# Mutating a minibinder against a bacterial SDR family oxidoreductase

An arginine projects from a helix of this bacterial SDR family oxidoreductase, offering a positive charge beside a hydrophobic patch and an open strand edge. The starting design, a 69-residue minibinder, lays a helix over the patch and pairs its third strand with that edge.

Target sequence: MILAACSYGLKYEIPAILAAGGGAIVNVSSVFADRGGPTADYSSAKHGIRGLTRTAAIQYGRQGLRVNELQPGVIDTEMTQAHPEGTQKVVDNGIPMGRVGTGREIATAVAFLLSDEASYINGAHIAVDGGFLA

Starting binder sequence: MSDDESWLVIVRDPNGEEIDVDVSDREQLIELVEALLEAMDEEARESGLEISDLGSVTFTLIPRRKKDN

Computed backbone of the complex, before any changes:
């Protein structure tokens, strides 16, 4: 389900980018997908997104397309604010930088990957997570 | 990026729904992305779903020239 939807999305956006003479795509994996018990089906869909990212980067790189995946870590949200002690345990046990990230920290990374400043970054998977997945 | 460029940003949510937004600079892009991520987190919480159950979000940026309009 998730894999098929991602495939069709890239299929439609890629022609628009090619017609414009270039562009960039960032797939933001669900940061919340990794915090609590993924199934085999969910894990396979996540790895399929990375495969589609790499395939698109290889196939369309000569035509000015860059496609990258960004995986956020634990982010300051209403959910984490509602559970401060549980969140602090995750920080203490799993986040080398010793804090949750902010939505803006994810947004600036997405904007960077979409921008010309990332012009040689293509087909990458980039964690923005304070070291959580290291 | 020059002053006479803008960006078309296409946001595709995990359900496959797309929103097109024109932005004119990097700060507007950052604010757009931040606002969309916050809105999706709030909607998932209000619906009784984790945002992790929704899959991924795709951001597509296509440069456009302002003076061609």
């Amino acid at each position: 389900m998730i894999l098929a939807a991602c495939s069709y999305g890239l299929k439609y956006e890629i022609p628009a980018i090619l017609a414009a003479g270039g562009g960039a795509i960032v797939n933001v994996s669900s940061v919340f997908a990794d915090r609590g018990g993924p199934t085999a089906d969910y894990s396979s869909a996540k790895h399929g997104i990375r495969g589609l990212t790499r395939t698109a980067a290889i196939q369309y790189g000569r035509q000015g397309l860059r496609v990258n995946e960004l995986q956020p870590g634990v982010i300051d949200t209403e959910m984490t604010q509602a559970h401060p002690e549980g969140t602090q345990k995750v920080v203490d046990n799993g986040i080398p930088m010793g804090r949750v990230g902010t939505g803006r920290e994810i947004a600036t990374a997405v904007a960077f990957l979409l921008s010309d400043e990332a012009s040689y970054i293509n087909g990458a998977h980039i964690a923005v997570d304070g070291g959580f997945l290291a | 990026m020059s002053d006479d460029e803008s960006w078309l940003v296409i946001v595709r949510d995990p359900n496959g729904e797309e929103i097109d937004v024109d932005v004119s600079d990097r700060e507007q892009l950052i604010e757009l992305v931040e606002a969309l991520l916050e809105a999706m987190d709030e909607e998932a919480r209000e619906s009784g779903l984790e945002i992790s159950d929704l899959g991924s979000v795709t951001f597509t940026l296509i440069p456009r020239r302002k003076k061609d309009n």

All structures are predicted, and every effect comes from comparing computed interfaces rather than from measurement. Each mutant is built on the running best, which changes only when predicted binding improves.

## E27D and S52T

What do E27D in the binder's helix and S52T in its loop do? Predicted binding is essentially unchanged. The shorter Asp27 gives up the salt bridge to target Arg104, while Thr52 loses contact with target Phe32 and a hydrogen bond to target Tyr42. These interactions appear dispensable.

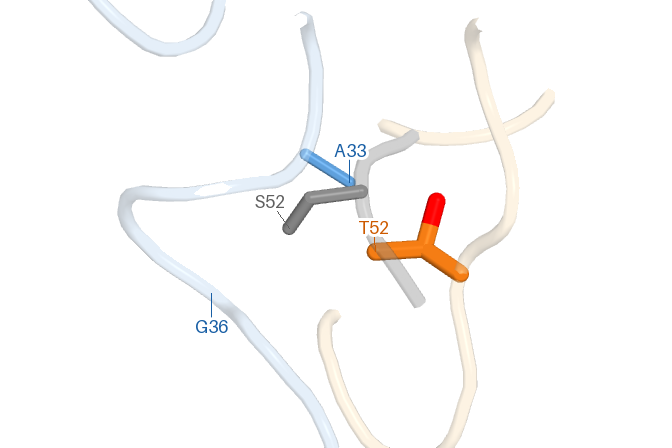
S52T near target Ala33 and Gly36, with the old binder overlaid on the new pose, the old side chain gray, the new one orange and target residues blue. Throughout, dashed lines are the polar contacts of just the one model drawn; some don't hold up in repeat predictions, and the text doesn't count them.

## L37F and R45A

How does the binder's helix respond to L37F and R45A? Predicted binding is improved, and this mutant becomes the running best. Leu37 lay against target Ile106, whereas Phe37 grazes target Gly103. Ala45 still meets target Glu78, without the former salt bridge, and binder Asp41 now touches that residue too. The contacts do not clearly explain the gain, and neither mutation can be credited alone.

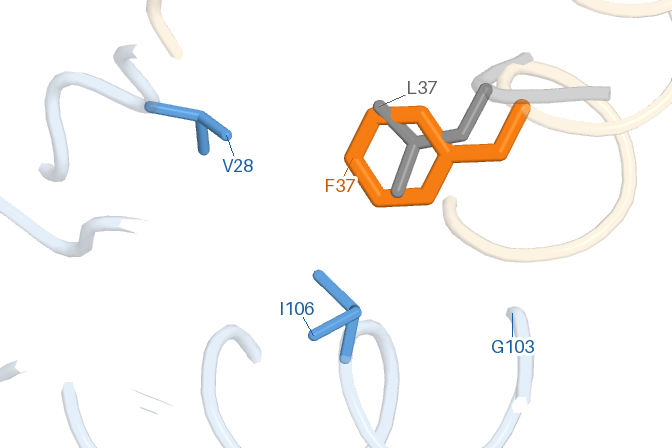
L37F with target Val28, Gly103 and Ile106.

## D41H and E50F

What if two binder acids become rings, through D41H in the helix and E50F in the loop? Predicted binding is weaker. His41 stays against target Thr77 but loses the hydrogen bond to target Glu78's backbone, while Phe50 preserves contact with target Met79. The loosened hold on this target helix may be responsible.

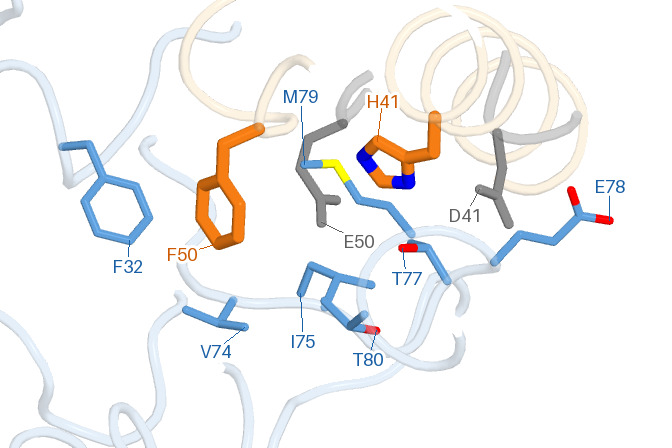
D41H and E50F with target Thr77, Glu78 and Met79.

## D41H and T60N

How does D41H fare alongside T60N in the binder's third strand? Predicted binding is greatly reduced. The pose shifts and His41 again lets go of target Glu78, although Asn60 keeps threonine's neighbours and adds a hydrogen bond to target Glu13. Asparagine generally suits strands less well than threonine, which may add to the cost.

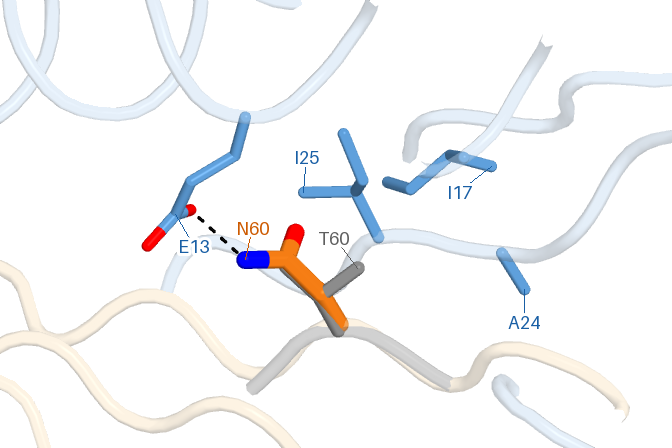
T60N with target Glu13, Ile17 and Ile25.

## E50I

What does E50I alone do in the binder's loop? The mutant is predicted to bind more weakly. Glu50 rested on target Met79, but Ile50 finds no lasting partner, and in the shifted pose binder Asp41 and Ala45 no longer pack against target Glu78. Branching close to the backbone may fit this loop poorly.

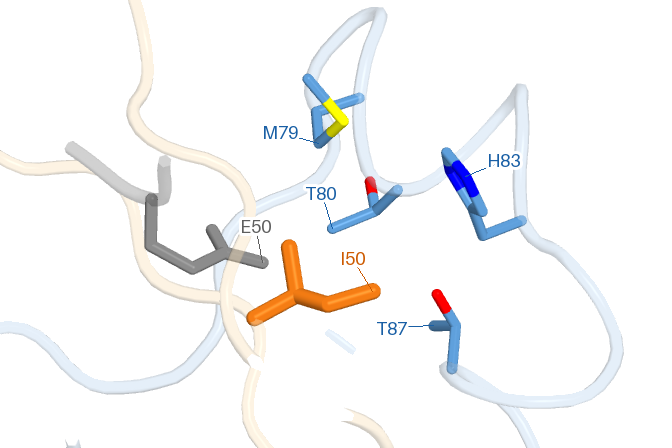
E50I near target Met79, Thr80 and His83, with the old binder overlaid on the new pose.

## R12Q and L29A

What follows from R12Q in the binder's first strand and L29A in its helix? Predicted binding is reduced. Neutral Gln12 cannot keep the salt bridge to target Glu13, and Ala29 surrenders most of leucine's packing against target Ala111 and Leu114. Either loss could matter.

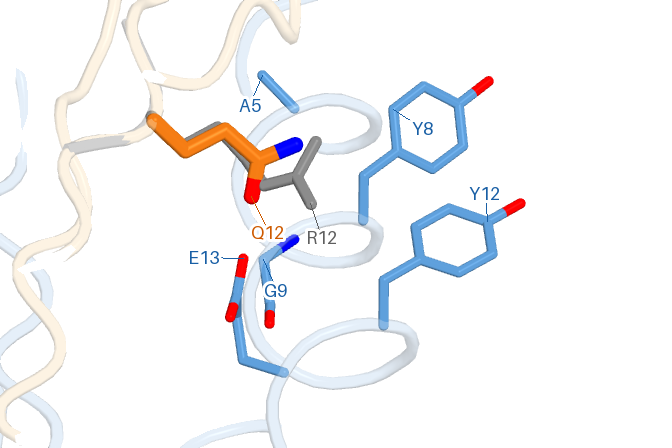
R12Q with target Tyr8, Gly9 and Glu13.

## F59Y

What happens when F59Y adds a hydroxyl to the binder's third strand? The mutant is predicted to bind more tightly and becomes the running best. Like phenylalanine, Tyr59 covers target Val28 and Val110 while its backbone pairs with target Val26. The gain belongs to this mutation, though the unchanged contacts do not explain it.

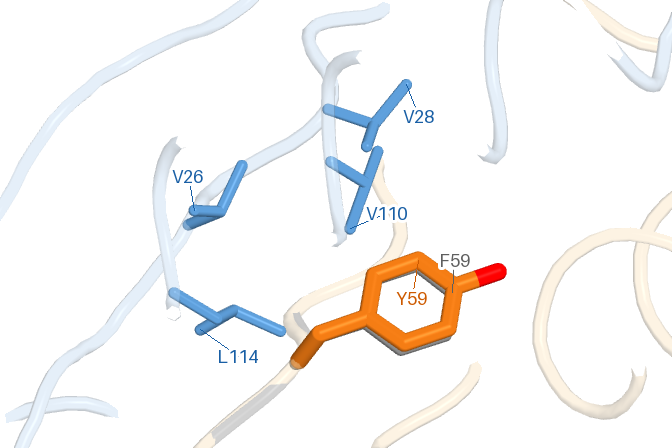
F59Y with target Val26, Val28, Val110 and Leu114.

## E50A

Does trimming a binder loop side chain with E50A matter? Predicted binding stays about the same. In the running best, Glu50 hydrogen-bonds to target Thr77. Alanine drops that bond but still reaches target Met79, suggesting that neither the bond nor the charge is needed.

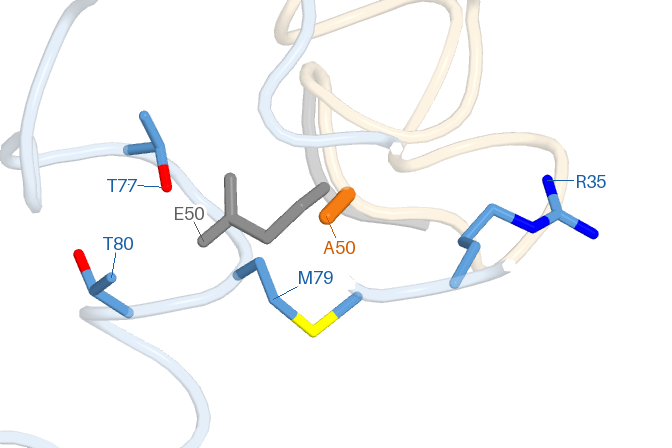
E50A with target Thr77 and Met79.

## E50D

What about a shorter acid there, E50D? Predicted binding is again practically unchanged. Asp50 retains both the hydrogen bond to target Thr77 and the contact with target Met79. Both tolerated replacements keep the methionine contact that isoleucine lost.

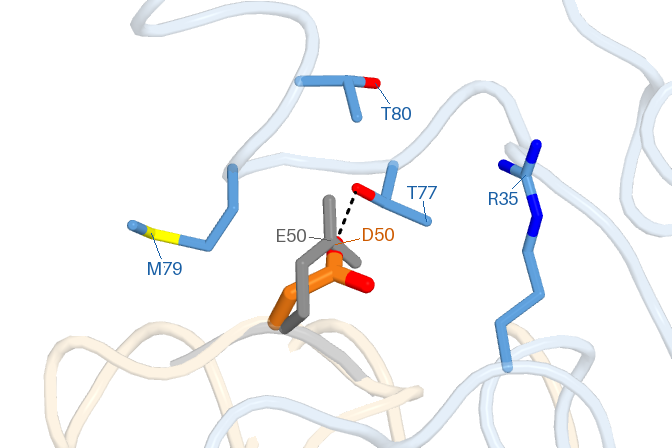
E50D with target Thr77 and Met79.

## G48P and S56A

How do the binder loop mutations G48P and S56A play out? Predicted binding is much weaker. Pro48 loses glycine's light touch on target Met79, and Ala56 no longer brushes target Asn27, Ser29 or Ser30. Those contacts were faint, so proline's restriction of the backbone is a plausible cause, though it is not tested alone.

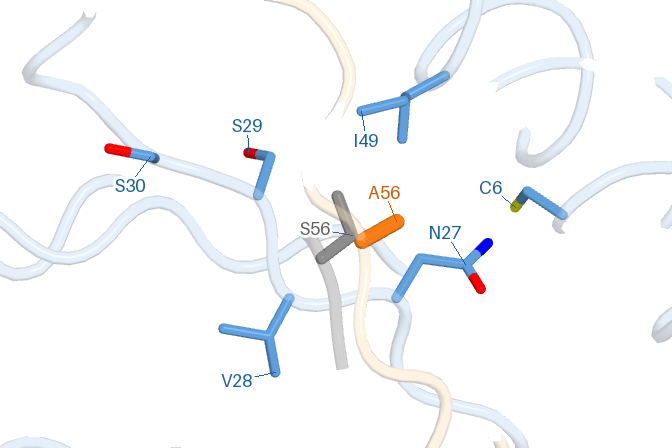
S56A with target Asn27, Val28, Ser29 and Ser30.

## I30A

What is the effect of I30A in the binder's helix? It leaves predicted binding roughly unchanged. Ile30 spanned target Arg104, Thr108 and Ala111, of which alanine reaches only Thr108. Binder Arg26 now meets target Ala111, perhaps compensating.

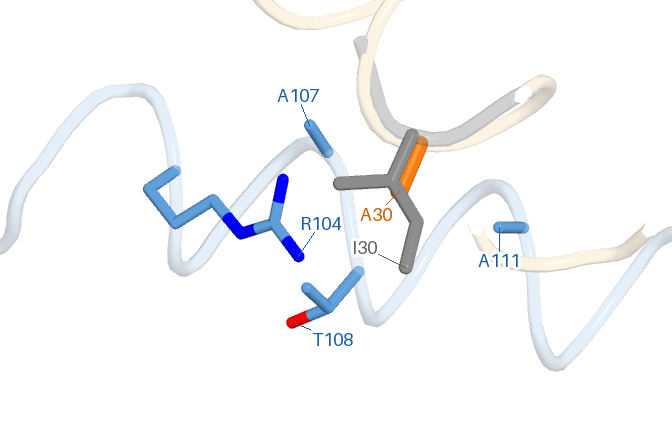
I30A with target Arg104, Thr108 and Ala111.

## R26A and P63N

What comes of R26A in the binder's helix and P63N in its third strand? Predicted binding is sharply reduced. Ala26 loses arginine's packing against target Phe112 and its salt bridge to target Glu117. Asn63 gains hydrogen bonds to the target backbone at Ala24 and Leu114, but the pose moves and binder Glu34 loses its salt bridge to target Arg104. The new bonds apparently cannot offset the disruption.

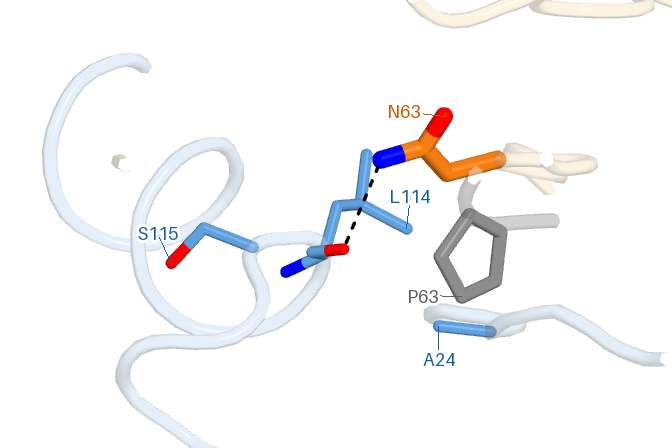
P63N near target Ala24, Leu114 and Ser115, with the old binder overlaid on the new pose.

## S56T

Does the extra methyl of S56T affect the binder's loop? Predicted binding hardly changes. Thr56 settles against target Asn27, which serine only skimmed, but the closer contact seems to add little.

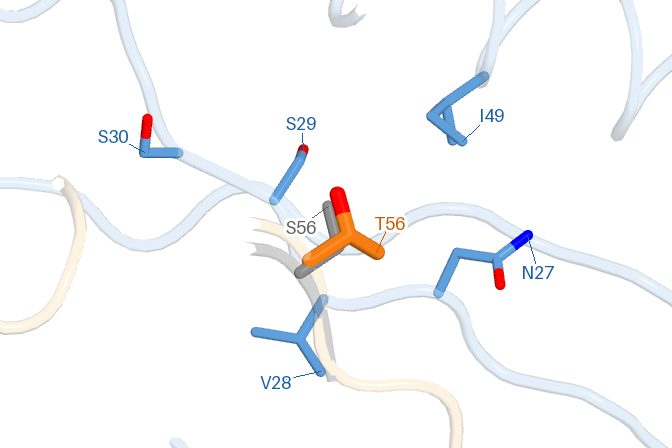
S56T with target Asn27, Val28 and Ser29.

## D53E and V57A

What results from D53E in the binder's loop and V57A in its third strand? This mutant is predicted to bind more weakly. Glu53 trades a glancing contact with target Phe32 for equally faint ones with target Pro38 and Tyr42. Ala57 keeps the backbone pairing with target Val28. The contacts explain little, though alanine's lower preference for strands may contribute.

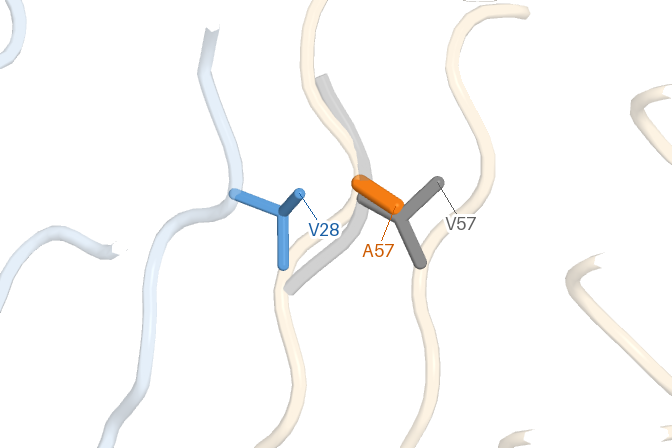
V57A with target Val28.

## E18W and T60N

How do E18W and T60N, in the binder's second and third strands, combine? Predicted binding is far weaker. Trp18 removes a negative charge near target Glu13 and reaches target Gly9, but the pose shifts and binder Arg12 loses its hold on both. Asn60 also gives up packing against target Ile17 and Ile25. Both mutants containing T60N fare badly, which casts suspicion on it without isolating it.

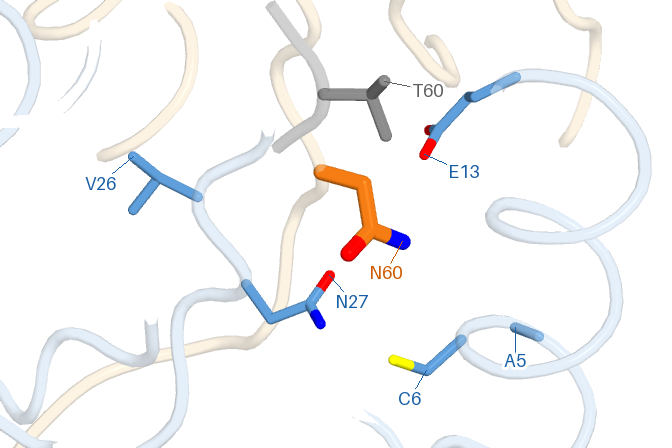
T60N near target Glu13, Val26 and Asn27, with the old binder overlaid on the new pose.

## I10Y and E34Q

What do I10Y in the binder's first strand and E34Q in its helix bring? Predicted binding is reduced. Tyr10 makes fuller contact with target Glu13, while Gln34 replaces the salt bridge to target Arg104 with a hydrogen bond. The missing charge pair is a plausible cause, although the bulkier tyrosine could also contribute.

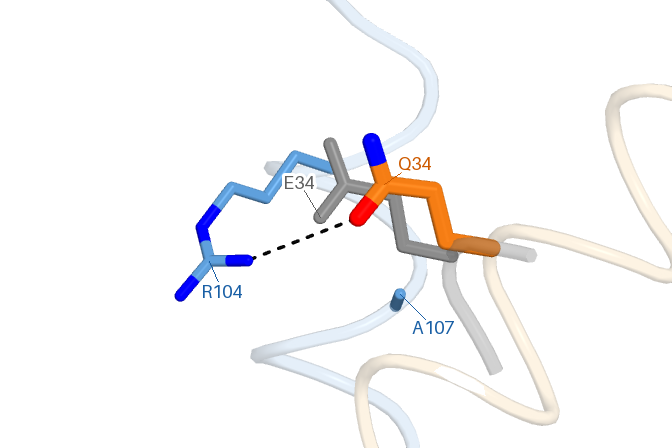
E34Q with target Arg104 and Ala107.

## S56Y and L61F

What if the binder gains aromatic rings through S56Y in the loop and L61F in the third strand? It is predicted to bind much more weakly. Tyr56 now lies against target Ile2, Ser29 and Ile49, and Phe61 adds packing with target Ala24 while keeping leucine's contacts. Despite the broader contact, the added bulk may strain the strand pairing.

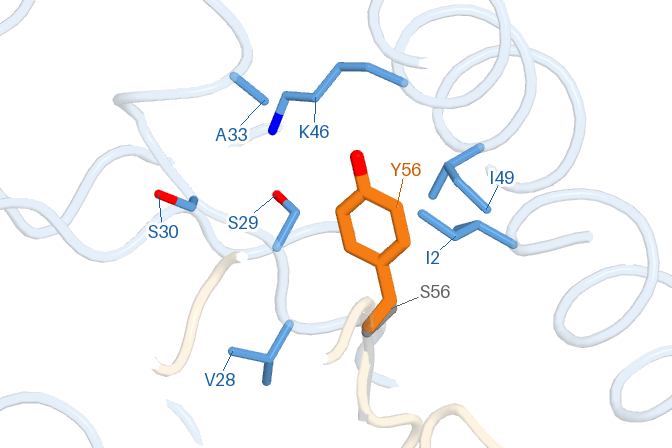
S56Y with target Ile2, Ser29 and Ile49.

## T58W and L61M

How does the binder's third strand take T58W and L61M? Predicted binding is greatly reduced. Thr58 only skimmed the target strand, whereas Trp58 presses against target Cys6, Leu10, Ile25 and Asn27. Met61 preserves leucine's contacts, but binder Glu50 leaves target Met79. Crowding by tryptophan is one possible reading.

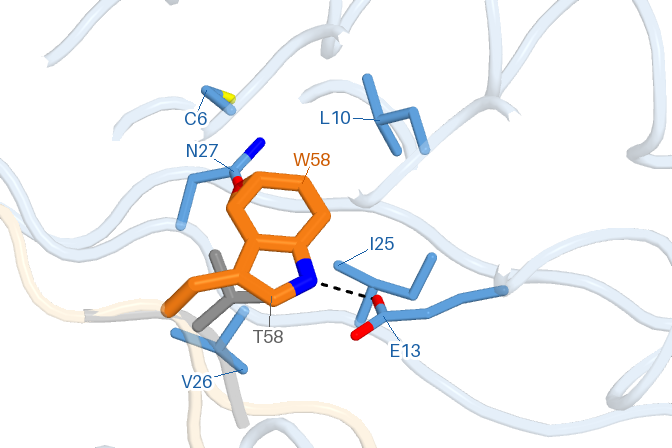
T58W with target Cys6, Leu10, Ile25 and Asn27.

## D41A and Y59F

What happens with D41A in the binder's helix and the reversal Y59F in its third strand? Predicted binding is weaker. Ala41 loses the hydrogen bond to target Glu78's backbone, and binder Phe37 moves from target Ile75, Thr77 and Gly103 to Ile106. Phe59 keeps tyrosine's contacts but undoes an earlier gain, so the cost of D41A itself is uncertain.

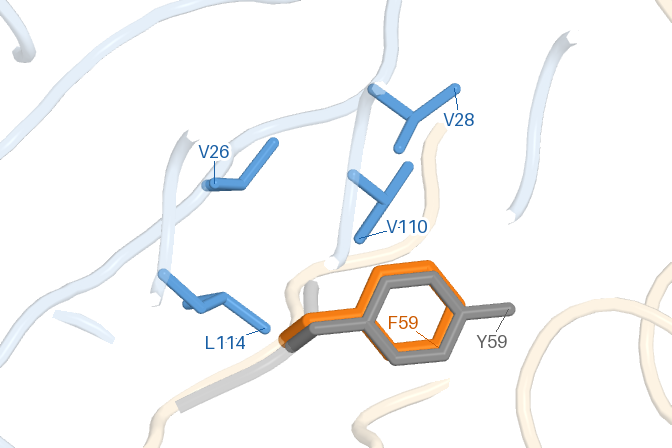
Y59F with target Val26, Val28 and Val110.

## The resulting design

The overall best carries L37F, R45A and F59Y, and its predicted binding is much stronger than that of the starting design.

Final binder sequence: MSDDESWLVIVRDPNGEEIDVDVSDREQLIELVEALFEAMDEEAAESGLEISDLGSVTYTLIPRRKKDN

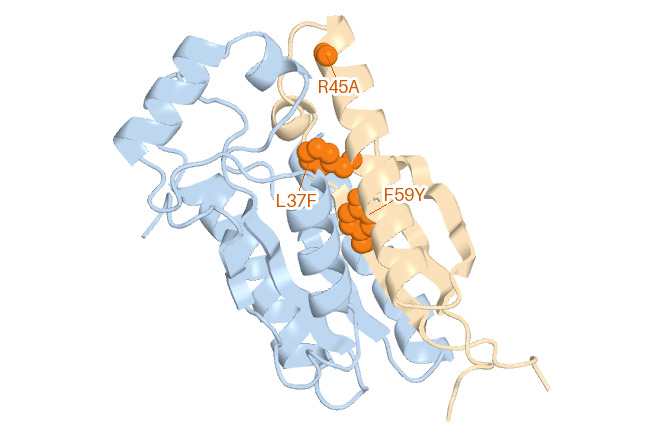
The final complex, with the target pale blue, the binder pale orange and side chains that differ from the start as orange spheres.

## What this target wants from a binder

The predictions favor a binder strand whose positions 57, 59 and 61 pair with the backbone of target Val28, Val26 and Ala24. Tyrosine at 59 is the best-supported choice. Val57, Thr58, Thr60 and Leu61 look worth keeping, though that evidence comes from paired mutations.

Along the binder's helix, the favored design places hydrophobic Leu29 and Val33 against the target helix bearing Val110 and Ala111, with aromatic Phe37 near target Ile75 and a small alanine at 45. Polar contacts surround them: binder Arg26 with target Glu117, binder Glu34 with target Arg104, binder Asp41 with the backbone of target Glu78 and, from the first strand, binder Arg12 with target Glu13.

Binder positions 27, 30, 50, 52 and 56 tolerate some small or conservative replacements. The predictions disfavor isoleucine at 50, as well as mutants containing proline at 48, asparagine at 60 or large aromatics at 56, 58 or 61, even when they add contacts.